Researcher: The target is a DUF4783 domain-containing protein from Bacteroidota, possibly just one domain of it: MYRVLSIFLLAGLCQLQAGAQIIPDGMGDAFGKGDAKALSAFFHESLEMTITGTDHHVSKAQATRILDSFFKSNPPLAFQVSFEGLKENSKYAIGTLKTENNTYRVNIFFLDREKQKLIYYLTIEKASLYELEP

The starting antibody Fv, numbered sequentially along each chain, is: VH: EVQLQQSGPELVKPGASVKMSCKASGYTDDNYVMNWVKQSHGKSLEWIGRINMGDGDTFYNQKFKGKATLTVDKSSRTAHMELRSLTSADSALYFCVRFFYDDDDGPSYWGQGTTVTVSS VL: DILLTQSPAILSVSPGERVSFSCRASQSVFDLLHWYQQRTNGSPRLVIKYATELESGIPSRFSGSGSGTDFTLSINSVESEDIADYYCQQLFSSRLTFGGGTKLEIK

A model of the two together, with the target as the first chain:
């Protein structure tokens, strides 16, 4: 005789692990909706970006406008985080942004300031053929 | 109304340096980016660089690294540009500029320009 | 650097005519392109922002169109006060660049 209780314990552990994400609440939704204004709440006052092969050293306002223009030209369909980690005490996340035109790899690097995670480095680049594996 | 007020014209000798200023009038509480633009012979516009007025962070057009130095005087909230080792090619009209961006709280303006004339 | 090529160098038109200014970017700048008017002895002034948006206080005879690499500024009925140099500027790259300008003459 097998009891359903074991299944609920596994589901409960998955929920607890999900609560330890590096990505702040709302950031993934903002990427998926192409909401650059919502994303700007997570920007450091200045940041570095690489958007489709062009490097930017910009203010929060400039970064927001550039991203808005990118999202208007590449309307998002979905955003999914594929990896989160640490590099030299810097937290980062890697995601896949599916758009109407292309699929993009997104790399996000965070700076901790007063218990906020602020983006200081962001890349959006076309995914390679090997990154598009089912 | 906000206006960018630039320092007056400069007549200087080759090899000298010049330092010009840019200050927003009638406006006090803004953390924004100030840009500098060179206009040669009344036509060609070239972006020189920018400075964050709050923390002094700079970013330069590679063509002007070593020629131009951007600073901010935080106490007076005045931006400065110094041009060094002047030649006749540096004779131009120089603007300070606050470009428009949607998420910038402040107005977008060009200063009246500072004329630099390098004469032998 | 992103090169902005403006054509023609000089536009000469009669009052009341429609005129169009061309700006072509060496790569896509999306809609991150501004248009400026500079009258003789004046500072540049913003006319069109983000390729298509009319700046406050600019007459409705001015309009902008385009995206990506090809952009147009238009004046649907030219007036004498429109005599000026017109410049495009891209704001996509952090190394901001301007077009070479187009001079508008009325005759």
């Amino acid at each position: 005789m097998y009891r359903v209780l074991s299944i609920f314990l596994l589901a409960g552990l998955c929920q607890l692990q999900a609560g330890a994400q590096i990505i702040p609440d709302g950031m993934g939704d903002a990427f998926g909706k192409g909401d650059a204004k919502a994303l700007s709440a997570f920007f450091h006052e200045s940041l570095e970006m690489t958007i489709t092969g062009t490097d930017h050293h910009v203010s929060k306002a400039q970064a927001t406008r550039i991203l808005d223009s990118f999202f208007k030209s590449n309307p998002p369909l979905a955003f999914q985080v594929s990896f989160e980690g640490l590099k030299e005490n810097s937290k980062y996340a890697i995601g896949t942004l599916k758009t109407e035109n292309n699929t993009y790899r997104v790399n996000i690097f965070f700076l901790d300031r007063e218990k906020q995670k602020l983006i200081y480095y962001l890349t959006i680049e076309k995914a390679s053929l090997y990154e598009l594996e089912p | 109304e906000v206006q960018l007020q630039q320092s007056g014209p400069e007549l200087v000798k080759p090899g000298a340096s010049v330092k010009m200023s840019c200050k927003a009038s009638g406006y006090t509480d803004d953390n924004y980016v100030m840009n500098w633009v060179k206009q040669s012979h009344g036509k060609s516009l070239e972006w020189i660089g920018r400075i964050n007025m709050g923390d002094g962070d700079t970013f330069y057009n590679q063509k002007f690294k070593g020629k131009a130095t951007l600073t901010v005087d935080k106490s007076s909230r005045t931006a400065h540009m110094e041009l060094r080792s002047l030649t006749s090619a540096d004779s131009a009209l120089y603007f300070c500029v606050r470009f428009f961006y949607d998420d910038d709280d402040g107005p977008s303006y060009w200063g009246q320009g500072t004329t630099v004339t390098v004469s032998s | 650097d992103i090169l902005l090529t403006q054509s023609p160098a000089i536009l000469s038109v009669s009052p009341g005519e429609r005129v169009s200014f061309s700006c072509r970017a060496s790569q896509s700048v999306f809609d991150l392109l501004h248009w400026y008017q500079q009258r003789t002895n004046g500072s540049p002034r913003l006319v069109i922002k983000y390729a298509t948006e009319l700046e406050s206080g600019i007459p409705s005879r001015f309009s902008g169109s385009g995206s990506g690499t090809d952009f147009t500024l238009s004046i649907n009925s030219v007036e004498s006060e429109d005599i000026a140099d017109y410049y495009c500027q891209q704001l996509f790259s952090s190394r901001l660049t301007f077009g070479g300008g187009t001079k508008l003459e009325i005759k």

Modeller: Every structure and outcome here is a prediction from a computed interface, not a measurement.

Researcher: Were the binder to carry VL Y50Q, how would it fare against the starting design?

Modeller: VL Tyr50, in CDR-L2, rests against the target's Arg65. The mutant is likely worse, and the model cannot place it reliably. An aromatic face may support arginine's flat, charged end better than a flexible glutamine does.

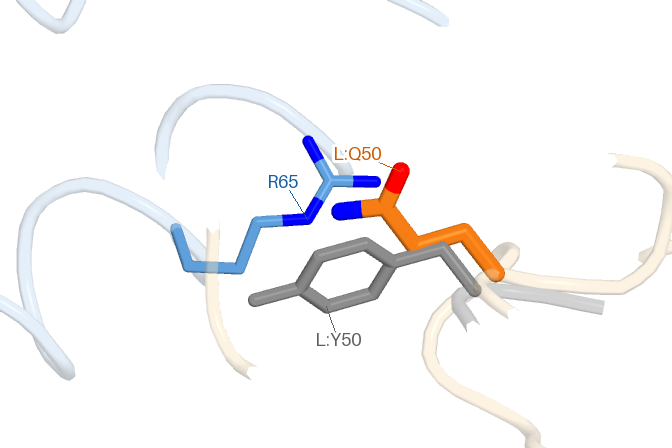
VL Y50Q beside target Arg65, with the old side chain gray, the new one orange and the target's residues blue. Each close-up shows one of several predicted models, with close polar atoms joined by dashes; the text goes by what most predictions agree on, which may be fewer bonds.

Researcher: Evaluate VH D57H against the same design.

Modeller: VH Asp57, in CDR-H2, hydrogen-bonds to the target's His57. The mutant probably underperforms, and its position on the target is uncertain. A second imidazole may be a poorer partner for that histidine than a compact carboxylate.

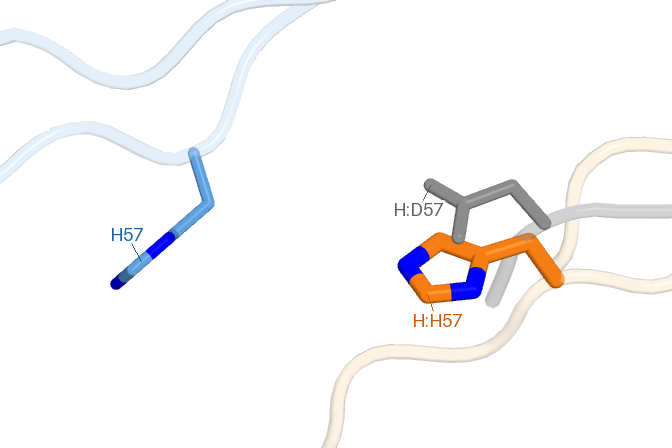
VH D57H with target His57.

Researcher: Does VH D103Y improve binding, or is it a liability?

Modeller: VH Asp103, in CDR-H3, only grazes target Ala61 and Thr64. The substitution is predicted to improve binding, so this mutant becomes the working design. The tyrosine lies across target Lys37, Ala61, Thr64 and Arg65. Its ring probably covers helical surface that aspartate is too short and polar to use.

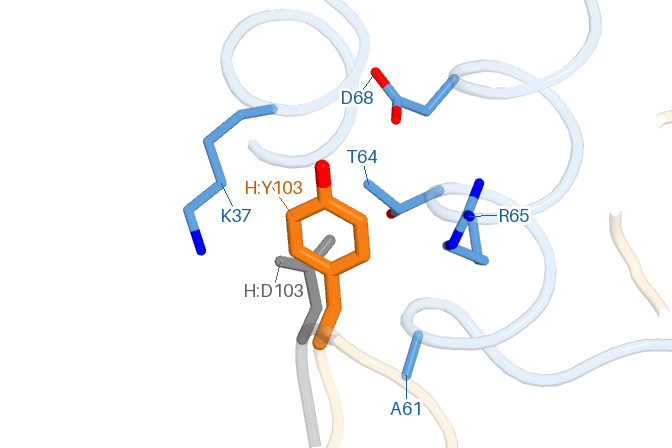
VH D103Y with target Lys37, Ala61, Thr64, Arg65 and Asp68.

Researcher: How would VL L32I fare against that working design?

Modeller: VL Leu32, in CDR-L1, nestles against target Arg65, Ile66 and Ser69. The mutant is likely worse. Isoleucine keeps Ile66 and Ser69 but loses Arg65. It is just as hydrophobic, but branches closer to the backbone, so shape is the probable cause.

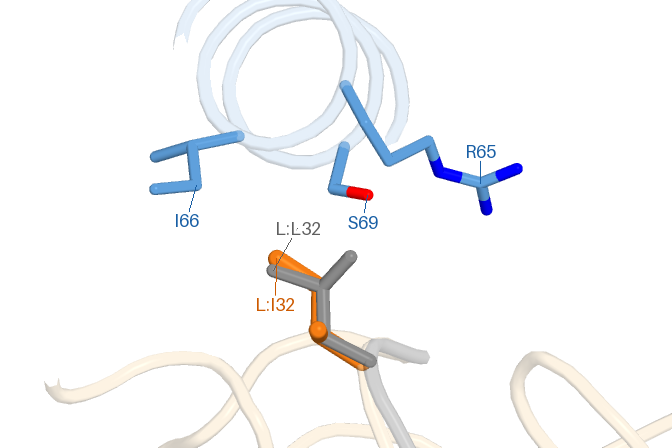
VL L32I with target Arg65, Ile66 and Ser69.

Researcher: Evaluate VL F30Y.

Modeller: VL Phe30, also in CDR-L1, meets target Ser69, Phe70 and Ser73. The mutant probably matches the working design, which stays as it is. Tyrosine touches the same residues, suggesting that the ring does the work and the hydroxyl adds little here.

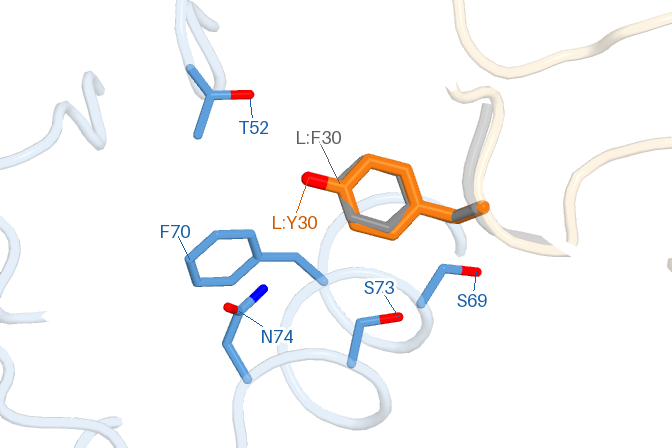
VL F30Y with target Thr52, Ser69, Phe70, Ser73 and Asn74.

Researcher: Is VL D31N/L32I a help or a liability?

Modeller: VL Asp31 forms a salt bridge with target Arg65 and a hydrogen bond with Ser69, while VL Leu32 touches both and Ile66. The pair is predicted to be a severe liability, with no dependable binding arrangement. L32I alone costs less, so removing the charge beside Arg65 probably adds to the damage.

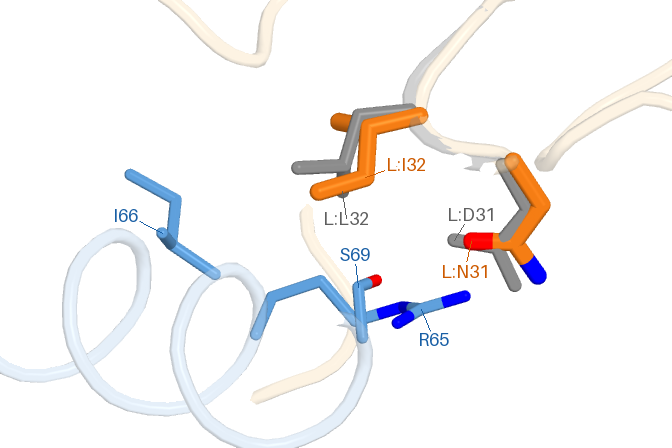
VL D31N/L32I laid onto the earlier design's pose, with target Arg65, Ile66 and Ser69.

Researcher: What if the binder carries VH Y101S/VL Y50L?

Modeller: VH Tyr101, in CDR-H3, leans on target Gln62 and hydrogen-bonds to it, and VL Tyr50 lies against Arg65. The mutant is likely far worse, and its placement is unresolved. Losing the ring at VL position 50 may again matter, but the two substitutions cannot be separated.

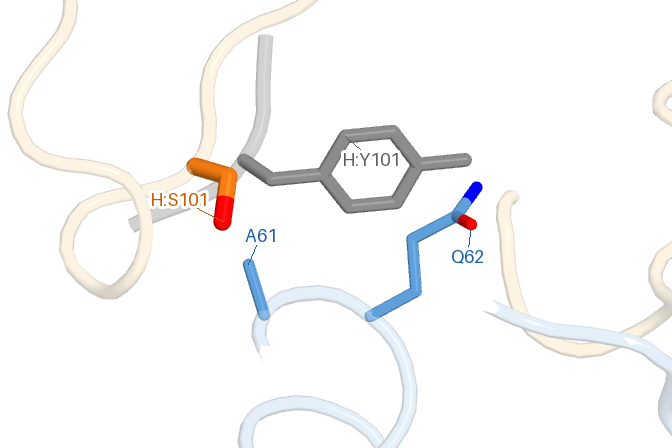
VH Y101S with target Ala61 and Gln62.

Researcher: Evaluate VL F30S/S94N.

Modeller: VL Phe30 covers target Ser69, Phe70 and Ser73. VL Ser94, in CDR-L3, sits against target His56 and His57 and hydrogen-bonds to the latter's backbone. The mutant probably underperforms by a wide margin, and no trustworthy complex emerges. Serine is presumably too small to replace the ring, though the asparagine may contribute too.

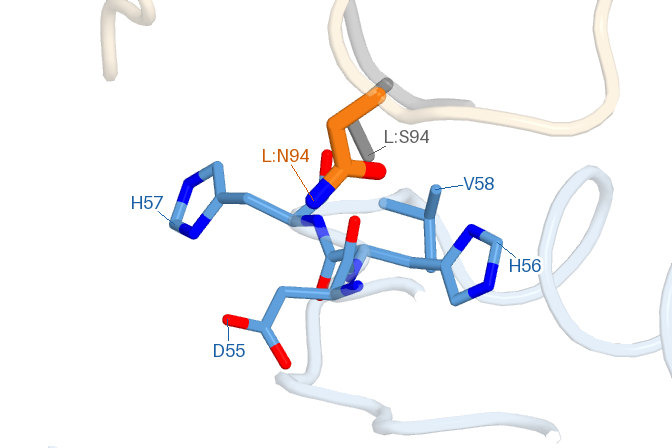
VL S94N laid onto the earlier design's pose, with target Asp55, His56, His57 and Val58.

Researcher: Does VL Q27H/L91V help or hurt?

Modeller: VL Gln27, in CDR-L1, hydrogen-bonds to target Thr54, and VL Leu91, in CDR-L3, just brushes Ile66. The pair is predicted to hurt binding. The histidine instead touches target Thr52 and bonds to its backbone, while the valine has no lasting contact. Elsewhere, VH Asp57 and VH Phe59 let go of target His57, and VH Tyr101 loses its bond to Gln62. Either substitution might be shifting how the Fv sits.

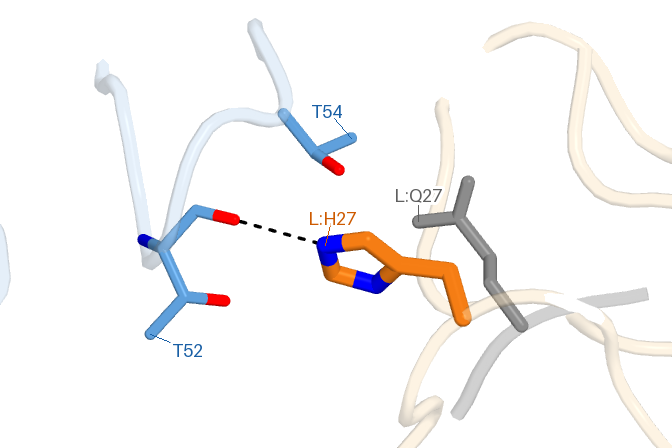
VL Q27H with target Thr52 and Thr54.

Researcher: How would the binder fare with VH Y101N?

Modeller: VH Tyr101 has its ring against target Gln62, along with that hydrogen bond. The mutant is likely better, and becomes the working design. Asparagine bonds to the backbone of target Ala61 instead. VH Tyr103 now also reaches target Asp68, and VL Tyr50 gains a hydrogen bond to Arg65. The shorter polar side chain may let its neighbours settle more closely against the helix.

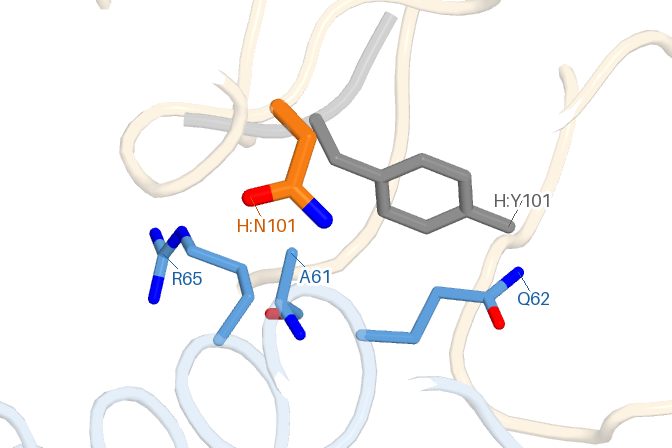
VH Y101N with target Ala61, Gln62 and Arg65.

Researcher: Evaluate VL S93Y against this working design.

Modeller: VL Ser93, in CDR-L3, makes only glancing contact with target Thr54 and His56. The mutant probably underperforms badly, and the model finds no convincing fit. Light contact need not mean spare room: a large ring may crowd the strand or distort the loop.

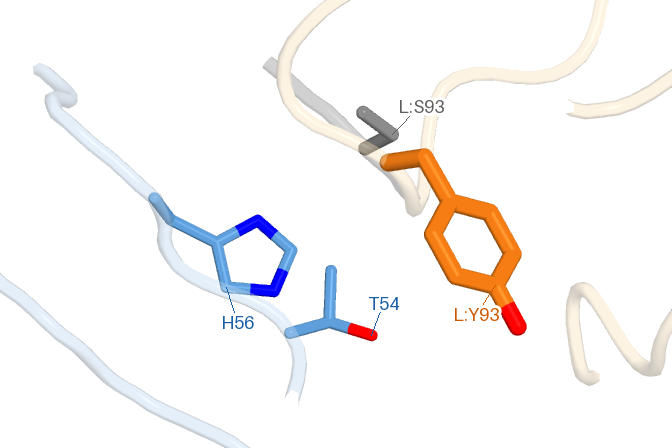
VL S93Y with target Thr54 and His56.

Researcher: Is VL L91F/S93K an improvement or a liability?

Modeller: VL Leu91 skims target Ile66, and VL Ser93 skims Thr54 and His56. The prediction is a major liability, with the binding geometry left uncertain. Both substitutions lengthen side chains in CDR-L3, which fits the idea of crowding without showing which is responsible.

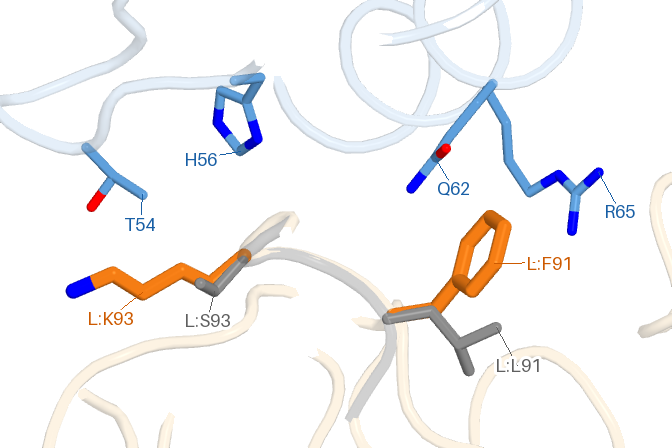
VL L91F/S93K with target Thr54, His56, Gln62 and Arg65.

Researcher: Suppose the binder carries VH D104Y/VL S94Y.

Modeller: VH Asp104, in CDR-H3, hardly meets target Ala61, while VL Ser94 bonds to the backbone of target His57. The mutant is likely far worse, and cannot be positioned with confidence. A ring at VL position 94 could obstruct that close backbone approach, but the VH substitution could also be at fault.

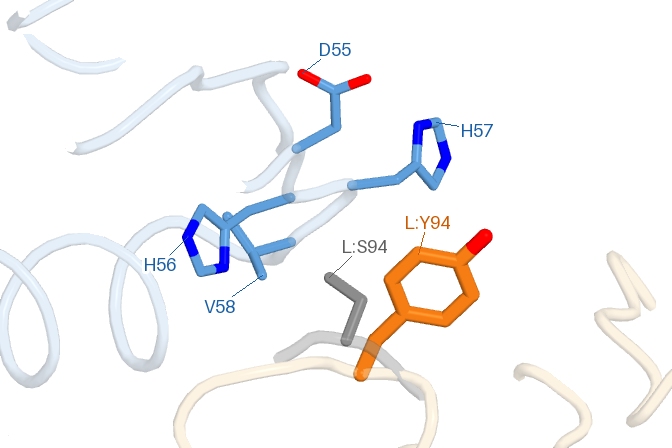
VL S94Y with target Asp55, His56, His57 and Val58.

Researcher: Evaluate VH F100Y/VL S94D.

Modeller: VH Phe100, in CDR-H3, has no consistent target contact, and VL Ser94 has its bond to the target's His57 backbone. The mutant probably outperforms the working design, and replaces it. VH Tyr100 still makes no steady contact. VL Asp94 keeps the bond and lies against target His56 and His57. VH Asn101 and the backbone of VL Leu91 gain hydrogen bonds to target Gln62. In exchange, VH Asp57 and VH Phe59 lose target His57, and VL Tyr50 loses its bond to Arg65. A carboxylate plausibly suits the histidines, but an indirect effect of the tyrosine remains possible.

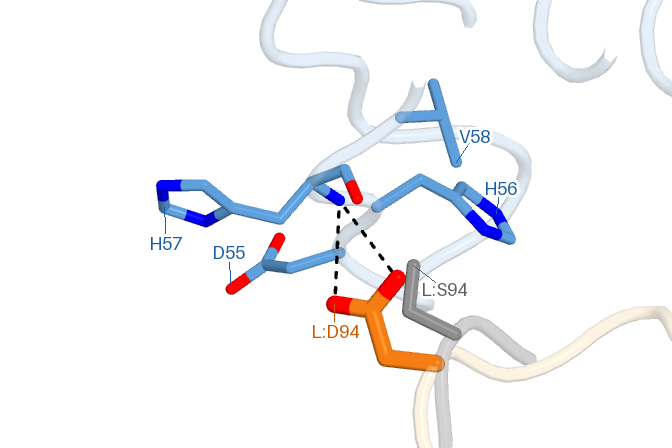
VL S94D with target Asp55, His56, His57 and Val58.

Researcher: On this background, does VL F30Y improve binding or weaken it?

Modeller: VL Phe30 now sits against target Phe70 and Ser73. The substitution is predicted to weaken binding. Tyrosine keeps both, touches Ser69 and adds a hydrogen bond to target Thr52, so the contacts do not explain the decline. Its earlier neutrality evidently depends on the rest of the design.

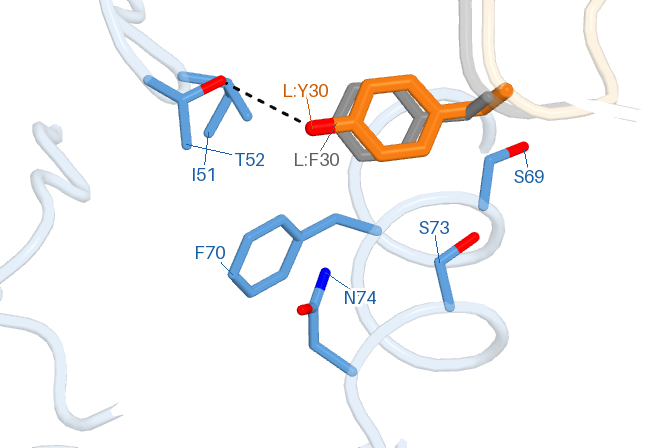
VL F30Y with target Ile51, Thr52, Ser69, Phe70, Ser73 and Asn74.

Researcher: How would VL D94N fare against the working design?

Modeller: VL Asp94 touches target His56 and His57 and bonds to the His57 backbone. The mutant is likely worse. Asparagine retains that bond and the His56 contact but no longer nestles against His57, and the bonds from VH Asn101 and VL Leu91 to target Gln62 disappear. The side chains are nearly the same shape, so the negative charge probably matters.

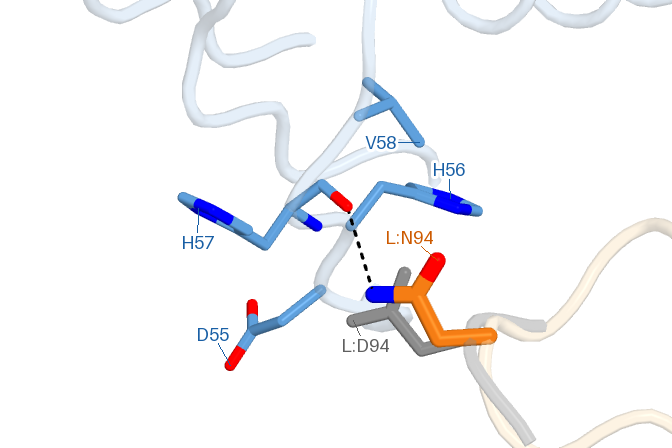
VL D94N with target Asp55, His56, His57 and Val58.

Researcher: Which design is best overall?

Modeller: The one carrying VH F100Y/Y101N/D103Y and VL S94D. It is predicted to bind far better than the start, with moderate confidence in its modelled interface: VH: EVQLQQSGPELVKPGASVKMSCKASGYTDDNYVMNWVKQSHGKSLEWIGRINMGDGDTFYNQKFKGKATLTVDKSSRTAHMELRSLTSADSALYFCVRFYNDYDDGPSYWGQGTTVTVSS VL: DILLTQSPAILSVSPGERVSFSCRASQSVFDLLHWYQQRTNGSPRLVIKYATELESGIPSRFSGSGSGTDFTLSINSVESEDIADYYCQQLFSDRLTFGGGTKLEIK

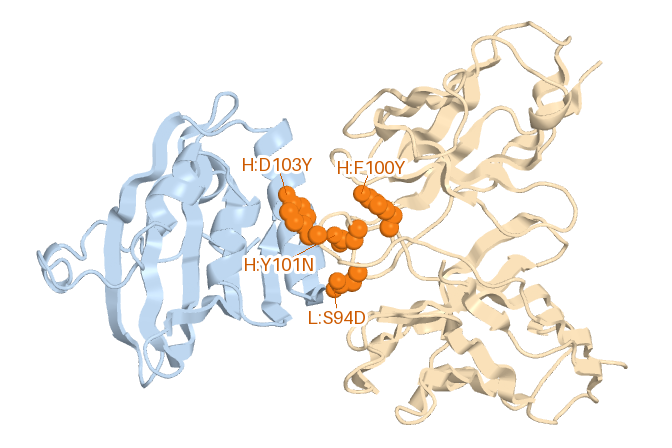
The whole final complex, with the target pale blue, the binder pale orange and side chains that differ from the start as orange spheres.

Researcher: What does this target want from a binder?

Modeller: The predictions favor surrounding the target's helical Arg65 with both charge and packing. VH Asp102 and VL Asp31 form salt bridges with it, the latter also reaching target Lys72, while VL Tyr50 and VL Leu32 press against it. VH Asp102 also lies near the like-charged target Asp68, though no mutant tests it.

Along that helix, they favor tyrosine at VH 103, spanning target Ala61 to Asp68 and bonding to the latter, asparagine at VH 101 beside Gln62, and phenylalanine at VL 30 against Phe70 and Ser73.

On the target's strands, VH Arg50 and VL Asp94 bond to the His57 backbone, and VL Gln27 bonds to Thr54. VL Phe92 covers Thr54, His56 and helical Ile66, and bonds to His56 through its own backbone. Of these, only VL 94 is tested alone, and aspartate is favored over asparagine.

The predictions argue against losing the ring at VL 50, using isoleucine at VL 32, putting histidine at VH 57 or adding bulk at VL 93. From paired substitutions, they more tentatively favor keeping the charge at VL 31, a ring at VL 30 and a small side chain at VL 94.